# Fitting a minibinder to a Burkholderia response regulator

The starting design was a helical minibinder of 70 residues, set against a response regulator transcription factor from Burkholderia glumae, possibly a single domain of it.

Target sequence: MKILIIANHPIIKFGLKEIIGEIPGYDVIEIDELERRSLDLLSKQEFDIAIVDLPMSDQSSPIDFALIEDVSRNSPASEFIILTASDNPIALRKLDSLQPSGMVSKSDPLSCISEALGAISIGKRYHSPTVRKHLAIF

Starting binder: SLAFPAKSRKAAVELMFQVGASGGPPVSEEQKKDLREFRELLRERRRRSRSEEEREELERVIRELEEYLA

This is the structural model for those sequences.
């Protein structure tokens, strides 16, 4: 099963690769930034799951929902997990409206990524504890 | 790649992820000591690596960690 990691922070990519490397049957593919340069790499890459790390914007900038929409549009048969630094309930609700297979807060333990992958493997959606807490307000 | 002891590796990876999660709680001074020890393990792994690609990746990870600890 191929996992695409979309992240810019070297520390985050390293941590994700270490966690996924503990799970048999997963192969990791890295793309440095889907950013701006070429979203065509998504349409040329075959992957089963994408883990999309949403970097923290400055306080005046919203979460980059366009990146998530582009991933979903270019790989509609693939599952995706959003990794977010935002604990804002309104922002999390908007992210959830894109119907990700998993949503994990960076405030939660990194083991939540393994839990998300496990849930997706049996056809279930996953929200990490902090995400569940904030979405329950609605 | 060099294998870290399982318990030490898990704790260090969790701390590094916490560093990269800029919205999380600040890392304590005691945790910074653990991160400095992990940084030295990453430097050793970089030094022993036969892969230019792995060395470049480790260099970027170490640099980001150094910036955080500065």
């Amino acid at each position: 099963m191929k996992i695409l990691i979309i992240a810019n922070h070297p520390i985050i990519k390293f941590g994700l690769k270490e966690i996924i490397g503990e799970i048999p049957g997963y192969d990791v593919i890295e793309i440095d930034e889907l950013e701006r340069r070429s979203l065509d790499l998504l349409s040329k890459q075959e992957f089963d799951i994408a883990i999309v790390d949403l970097p923290m914007s400055d306080q005046s900038s919203p979460i980059d929902f366009a990146l998530i929409e582009d991933v979903s549009r270019n790989s509609p048969a693939s599952e995706f997990i959003i990794l977010t630094a935002s604990d804002n309930p309104i922002a999390l609700r908007k992210l959830d409206s894109l119907q990700p297979s998993g949503m994990v807060s960076k405030s939660d333990p990194l083991s939540c990524i393994s839990e998300a992958l496990g849930a997706i493997s049996i056809g279930k959606r996953y929200h990490s504890p902090t995400v569940r807490k904030h979405l329950a307000i609605f | 790649s060099l294998a870290f002891p399982a318990k030490s590796r898990k704790a260090a990876v969790e701390l590094m992820f916490q560093v990269g999660a800029s919205g999380g709680p600040p890392v304590s001074e005691e945790q910074k000591k653990d991160l400095r020890e992990f940084r030295e393990l990453l430097r050793e792994r970089r030094r022993r690596s036969r892969s230019e690609e792995e060395r470049e990746e480790l260099e970027r990870v170490i640099r980001e960690l150094e910036e955080y600890l500065a």

The binder's first helix lay across target Ile11, Ile12 and Leu110, its second met target Phe14, and its third covered target Pro10. Salt bridges to target Lys17, Glu18 and Glu22 bordered this nonpolar patch. All structures and binding outcomes here were computed, and none was measured.

Each variant was built on the current lead, the best design up to that point, and compared with it. Edits always name binder residues.

## The rim and the first helix

The first edit, Glu53Arg, reversed a charge on the third helix, where the glutamate had no steady target contact. It appeared to have no effect on predicted binding, and the starting design remained the lead. Arg53 only grazed target Glu30, probably too loosely for the opposite charges to matter.

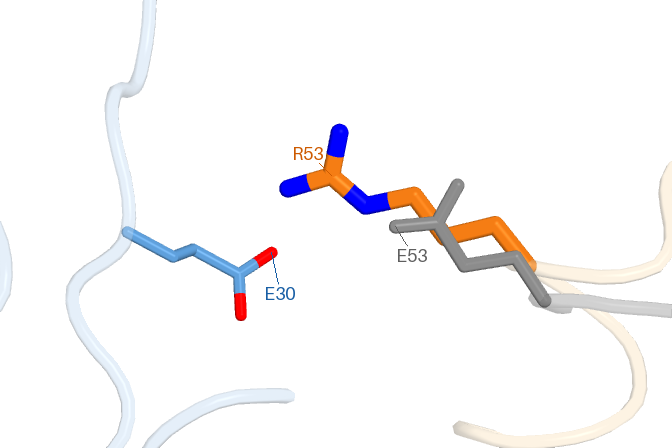
Glu53Arg beside target Glu30, with the old side chain in gray, the new one in orange and target residues in blue. The close-ups each come from a single predicted structure, whose polar contacts are dashed; the text goes by what most predictions agree on, which may be fewer bonds.

Met16Ala shortened a first-helix side chain that had rested against target Ile11 and Phe14. Predicted affinity improved, and this became the current lead. Ala16 met target Ile11 and Ile12, while binder Val61 and Leu65 reached target Ile11 and binder Val13 reached target Leu110. Removing bulk may have let the surrounding helices settle closer.

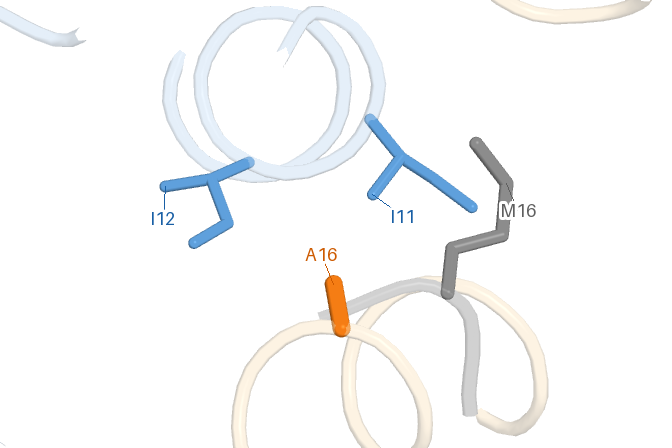
Met16Ala with target Ile11 and Ile12, the old binder overlaid on the new pose.

Glu53Arg was tried again on this lead, where Glu53 still lacked a steady partner. The model suggested that it left affinity where it was. The arginine found no lasting contact either and was not kept.

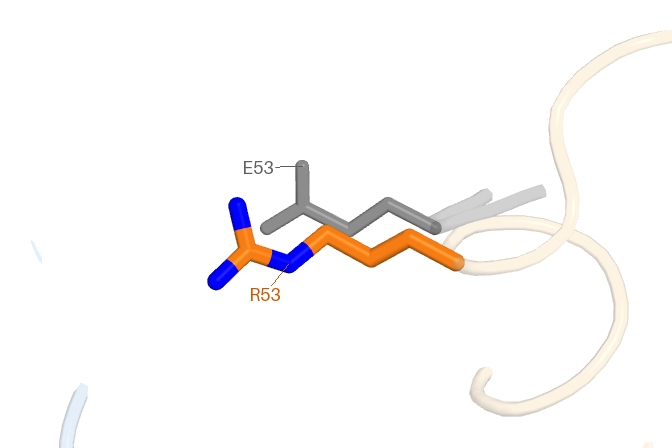
Glu53Arg, with no target residue near enough to be drawn.

Phe17Tyr added a hydroxyl to a first-helix ring that touched target Leu83, Lys106 and Leu110. The computed binding call was essentially unchanged, so the lead stood. Tyr17 lay against target Ile12 and Leu110, and binder Lys10 gained a salt bridge to target Glu22, but binder Val13 lost target Gly15 and Leu110. Gains and losses may have cancelled.

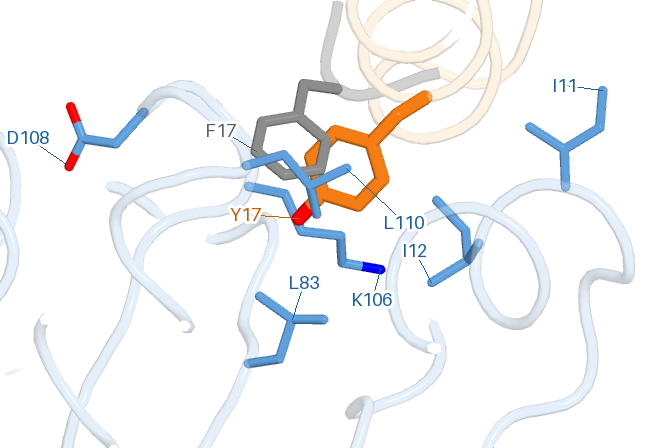
Phe17Tyr with target Ile11, Ile12, Leu83, Lys106, Asp108 and Leu110, the old binder overlaid on the new pose.

## Around target Ile11 and Phe14

Phe17Met replaced that same ring, and came with Val61Ala, which trimmed a third-helix residue touching target Pro10, Ile11 and Phe14. The pair appeared to impair modelled binding and was dropped. The pose shifted, with Met17 meeting target Ile12, Leu16 and Leu110, while Ala61 and binder Phe38 both lost target Phe14. Thinner cover on that ring may have hurt, though neither edit was isolated.

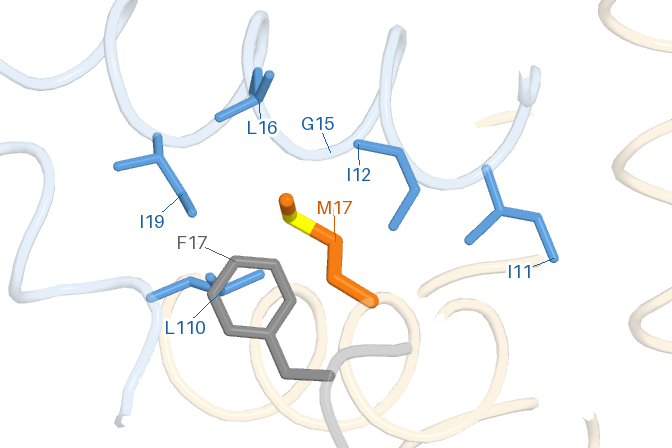
Phe17Met with target Ile11, Ile12, Gly15, Leu16, Ile19 and Leu110, the old binder overlaid on the new pose.

Val61Met put a longer side chain in the valine's place among target Pro10, Ile11 and Phe14. Predicted affinity weakened sharply, and the model could not place the binder reliably. The space probably suited a compact residue, and Val61 stayed.

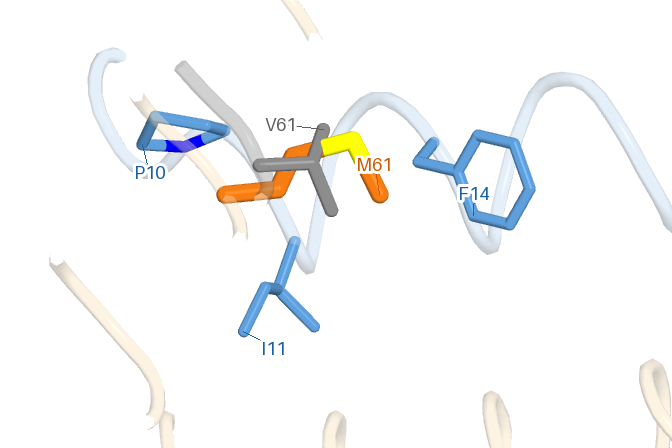
Val61Met with target Pro10, Ile11 and Phe14.

Ala16Leu restored bulk where alanine touched target Ile11 and Ile12. The model suggested lower affinity than before, so Ala16 stayed. Like the original methionine, leucine reached target Phe14, and binder Leu65 and Tyr68 lost target Ile11. Both larger residues seemed to hold the third helix away from that isoleucine.

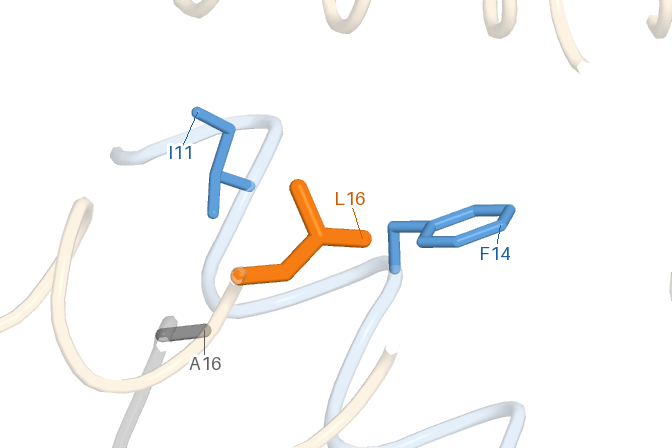
Ala16Leu with target Ile11 and Phe14, the old binder overlaid on the new pose.

Phe17Tyr returned alongside Gly20Ala, one turn along the first helix. The phenylalanine had touched target Leu83, Lys106 and Leu110, while the glycine just brushed target Ala85 and Lys106. The computed call was improved binding, and both edits entered the lead.

Tyr17 again met target Ile12 and Leu110, and Ala20 nestled against target Ile11 and Ile12. Since tyrosine alone had been neutral, the gain probably came from alanine, at least with Tyr17 present. Its methyl group could have filled a small gap, and alanine also favors a helix more than glycine does.

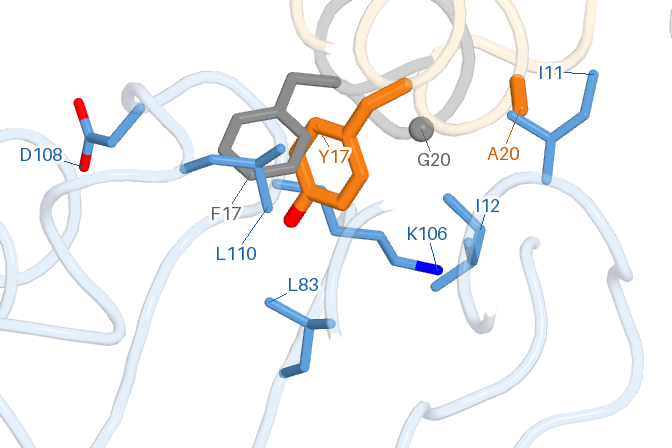
Phe17Tyr and Gly20Ala with target Ile11, Ile12, Leu83, Lys106, Asp108 and Leu110, the old binder overlaid on the new pose.

The next variant combined Lys10Met and Ala16Gln on the first helix. Lys10 had formed a salt bridge with target Glu22, and Ala16 now only skimmed target Ile11. Together they appeared to impair predicted binding severely and were discarded. No dependable pose emerged, and either the lost charge pair or a larger, polar residue at position 16 could have been responsible.

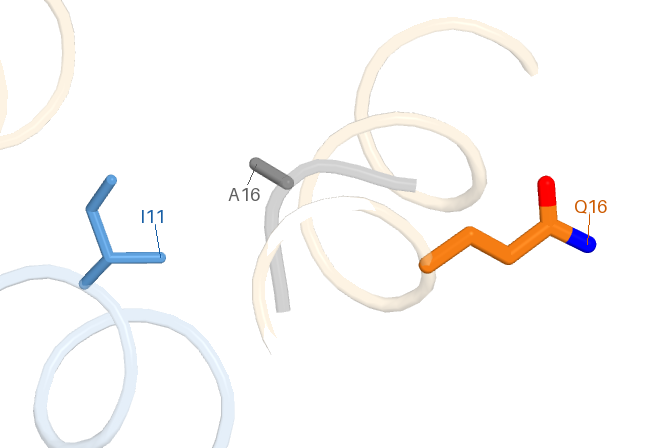
Ala16Gln with target Ile11, the variant overlaid on the earlier design's pose.

## Along the third helix

Leu65Tyr replaced a leucine that leaned on target Ile11. Predicted affinity fell steeply, leaving no trustworthy placement, and the edit was rejected. A broad ring with a polar tip may not have fitted where leucine did.

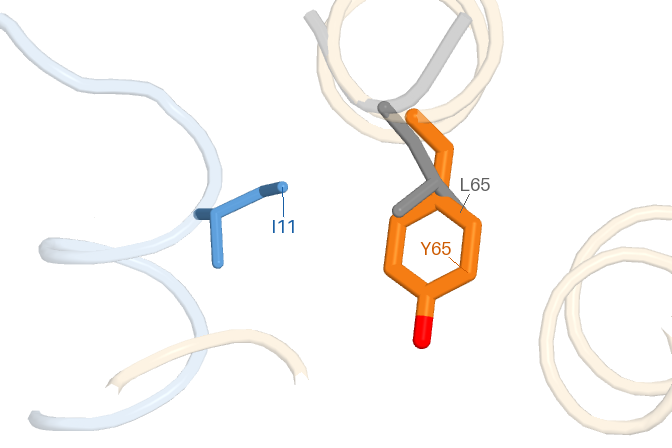
Leu65Tyr with target Ile11.

Ala16Met and Leu65Lys changed two residues beside target Ile11, the alanine touching it lightly and the leucine resting on it. The model suggested far lower affinity and could not settle on a pose, so neither was kept. Methionine had already fared less well than alanine, and lysine brought charge to a nonpolar spot, so both may have contributed.

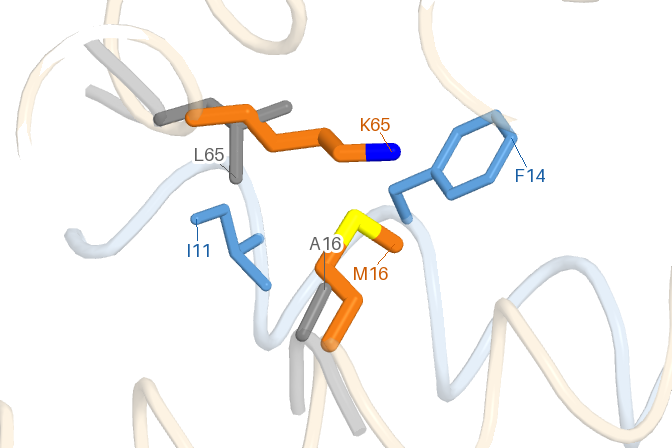
Ala16Met and Leu65Lys with target Ile11 and Phe14.

Glu64Asp shortened a side chain that touched target Ile11 and hydrogen-bonded to both its backbone and target His9. The computed call was weaker binding, and the lead was retained. Asp64 kept the histidine bond and touched target Pro10 and Ile11, but lost the backbone bond. It may have held its charge against nonpolar surface with less to compensate.

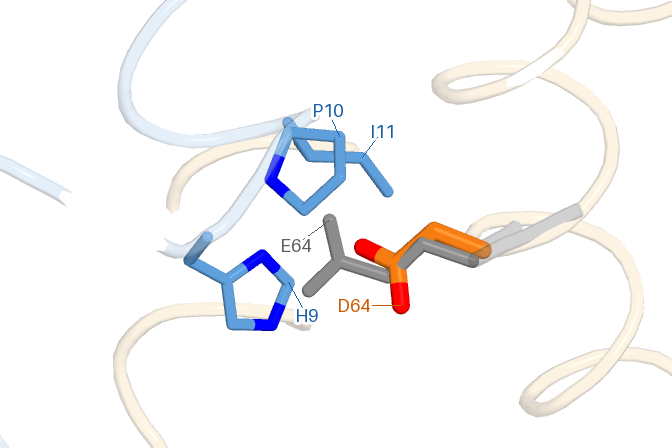
Glu64Asp with target His9, Pro10 and Ile11.

Glu57Ala removed a salt bridge to target Lys17, along with a like charge near target Glu30, and was paired with Leu65Tyr at the target Ile11 contact. The pair appeared to impair modelled binding greatly, gave no reliable pose and was set aside. Tyr65 had done as much alone, so this revealed little about Ala57.

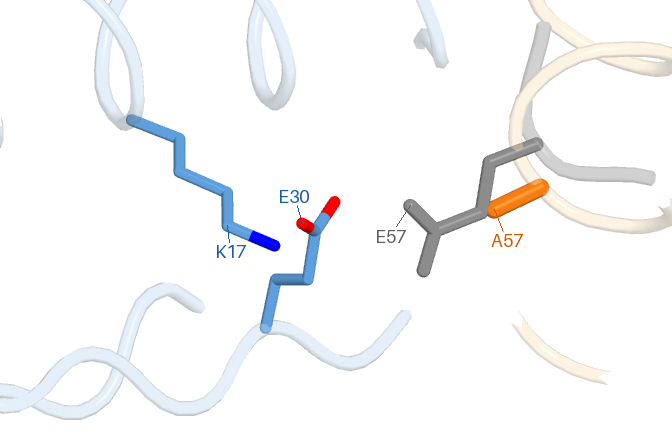
Glu57Ala with target Lys17 and Glu30.

## The loop and the flanks of the patch

Gly23Arg changed a loop residue with no steady target contact, while Leu42Phe enlarged a second-helix residue against target Phe14. Predicted affinity was much weaker, and both were dropped. Arg23 reached target Met56, and Phe42 still touched target Phe14, so the contacts did not explain the decline.

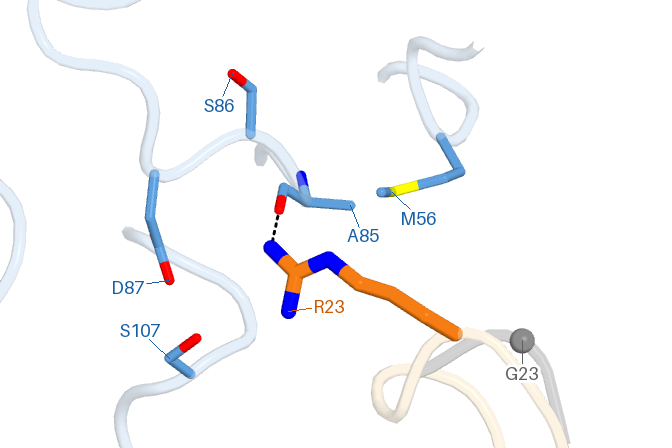
Gly23Arg with target Met56, Ala85, Ser86, Asp87 and Ser107.

Ser22Tyr enlarged a residue at the end of the first helix that had grazed target Met56, and Glu57Pro replaced the partner of target Lys17. The model suggested affinity far below that of the lead, which stood. Tyr22 met target Ser107, but Pro57 made no steady contact. Proline removed the salt bridge and may have distorted the third helix, although its share of the loss was unresolved.

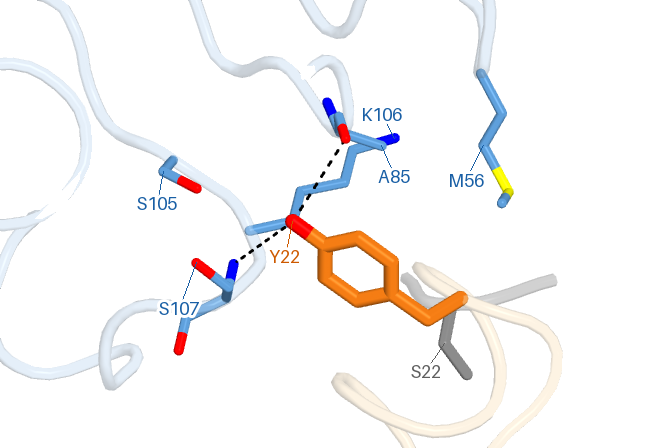
Ser22Tyr with target Met56, Ala85, Ser105, Lys106 and Ser107.

Val13Leu lengthened a first-helix residue touching target Glu18, while Glu64Leu replaced the glutamate bonded to target His9 and the Ile11 backbone. The computed call was improved binding, making this the current lead. Leu13 spanned target Phe14, Gly15, Glu18 and Leu110, and Leu64 covered target Pro10 and Ile11. Added nonpolar contact plausibly outweighed the lost hydrogen bonds, but neither leucine could be credited separately.

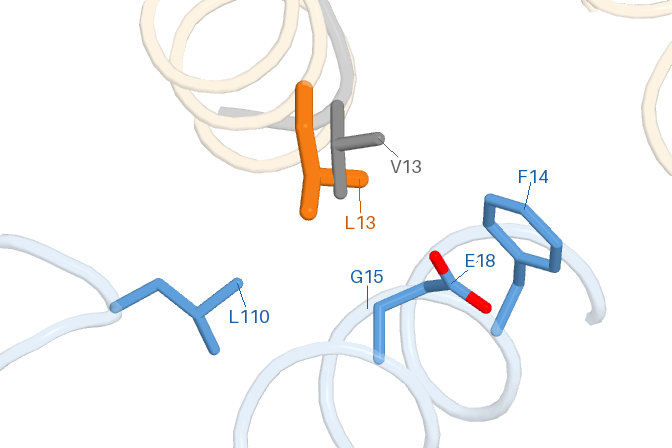
Val13Leu with target Phe14, Gly15, Glu18 and Leu110.

Lys10Ala removed the salt bridge to target Glu22, and came with Arg39Leu at a second-helix position lacking steady target contact. They appeared to impair predicted binding and were not kept. Neither new residue held a contact with the target. The missing salt bridge was the likelier cause, though an effect of Leu39 on the binder itself remained possible.

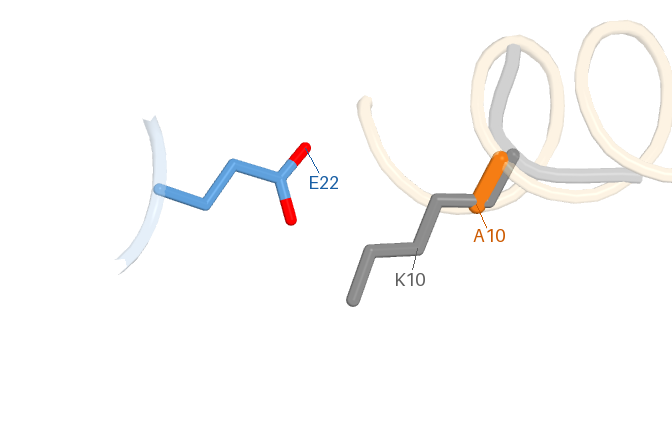
Lys10Ala with target Glu22.

## What this target wants from a binder

The best design carried Val13Leu, Met16Ala, Phe17Tyr, Gly20Ala and Glu64Leu. Its predicted binding was far better than that of the start, and its interface was modelled with confidence.

Final binder: SLAFPAKSRKAALELAYQVAASGGPPVSEEQKKDLREFRELLRERRRRSRSEEEREELERVIRLLEEYLA

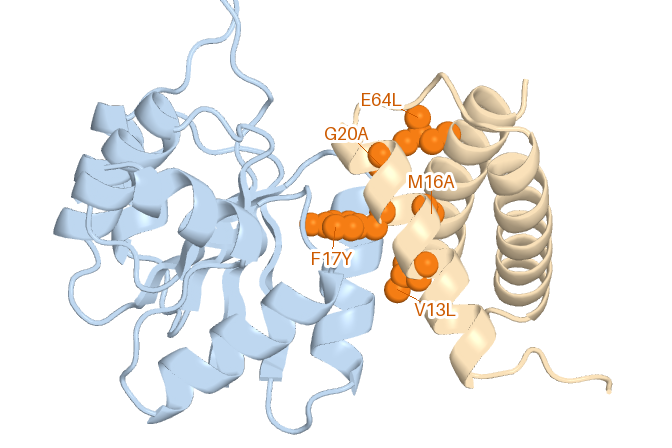
The whole final complex, with the target in pale blue, the binder in pale orange and side chains that differ from the start as orange spheres.

The predictions favored closely fitted nonpolar cover over target Pro10, Ile11, Ile12, Phe14 and Leu110. On the binder's first helix, that meant small alanines at 16 and 20, an aromatic ring at 17 and leucine at 13, the last tested only together with Leu64. Binder Val61, Leu64, Leu65 and Tyr68 covered target Pro10 and Ile11 between them, while binder Leu42, Leu58 and Val61 surrounded target Phe14.

Around the edge, the favored design kept binder Lys10 paired with target Glu22, binder Arg45 with target Glu18, and binder Glu57 with target Lys17. Binder Glu14 and Gln18 added hydrogen bonds to the target backbone, while reversing the charge at binder position 53 made no predicted difference.

The predictions argued against bulk at binder position 16, methionine at 61, aspartate at 64 and tyrosine at 65. Lysine at 65, proline at 57 and removal of Lys10 also looked unfavorable, though each was seen only alongside another edit.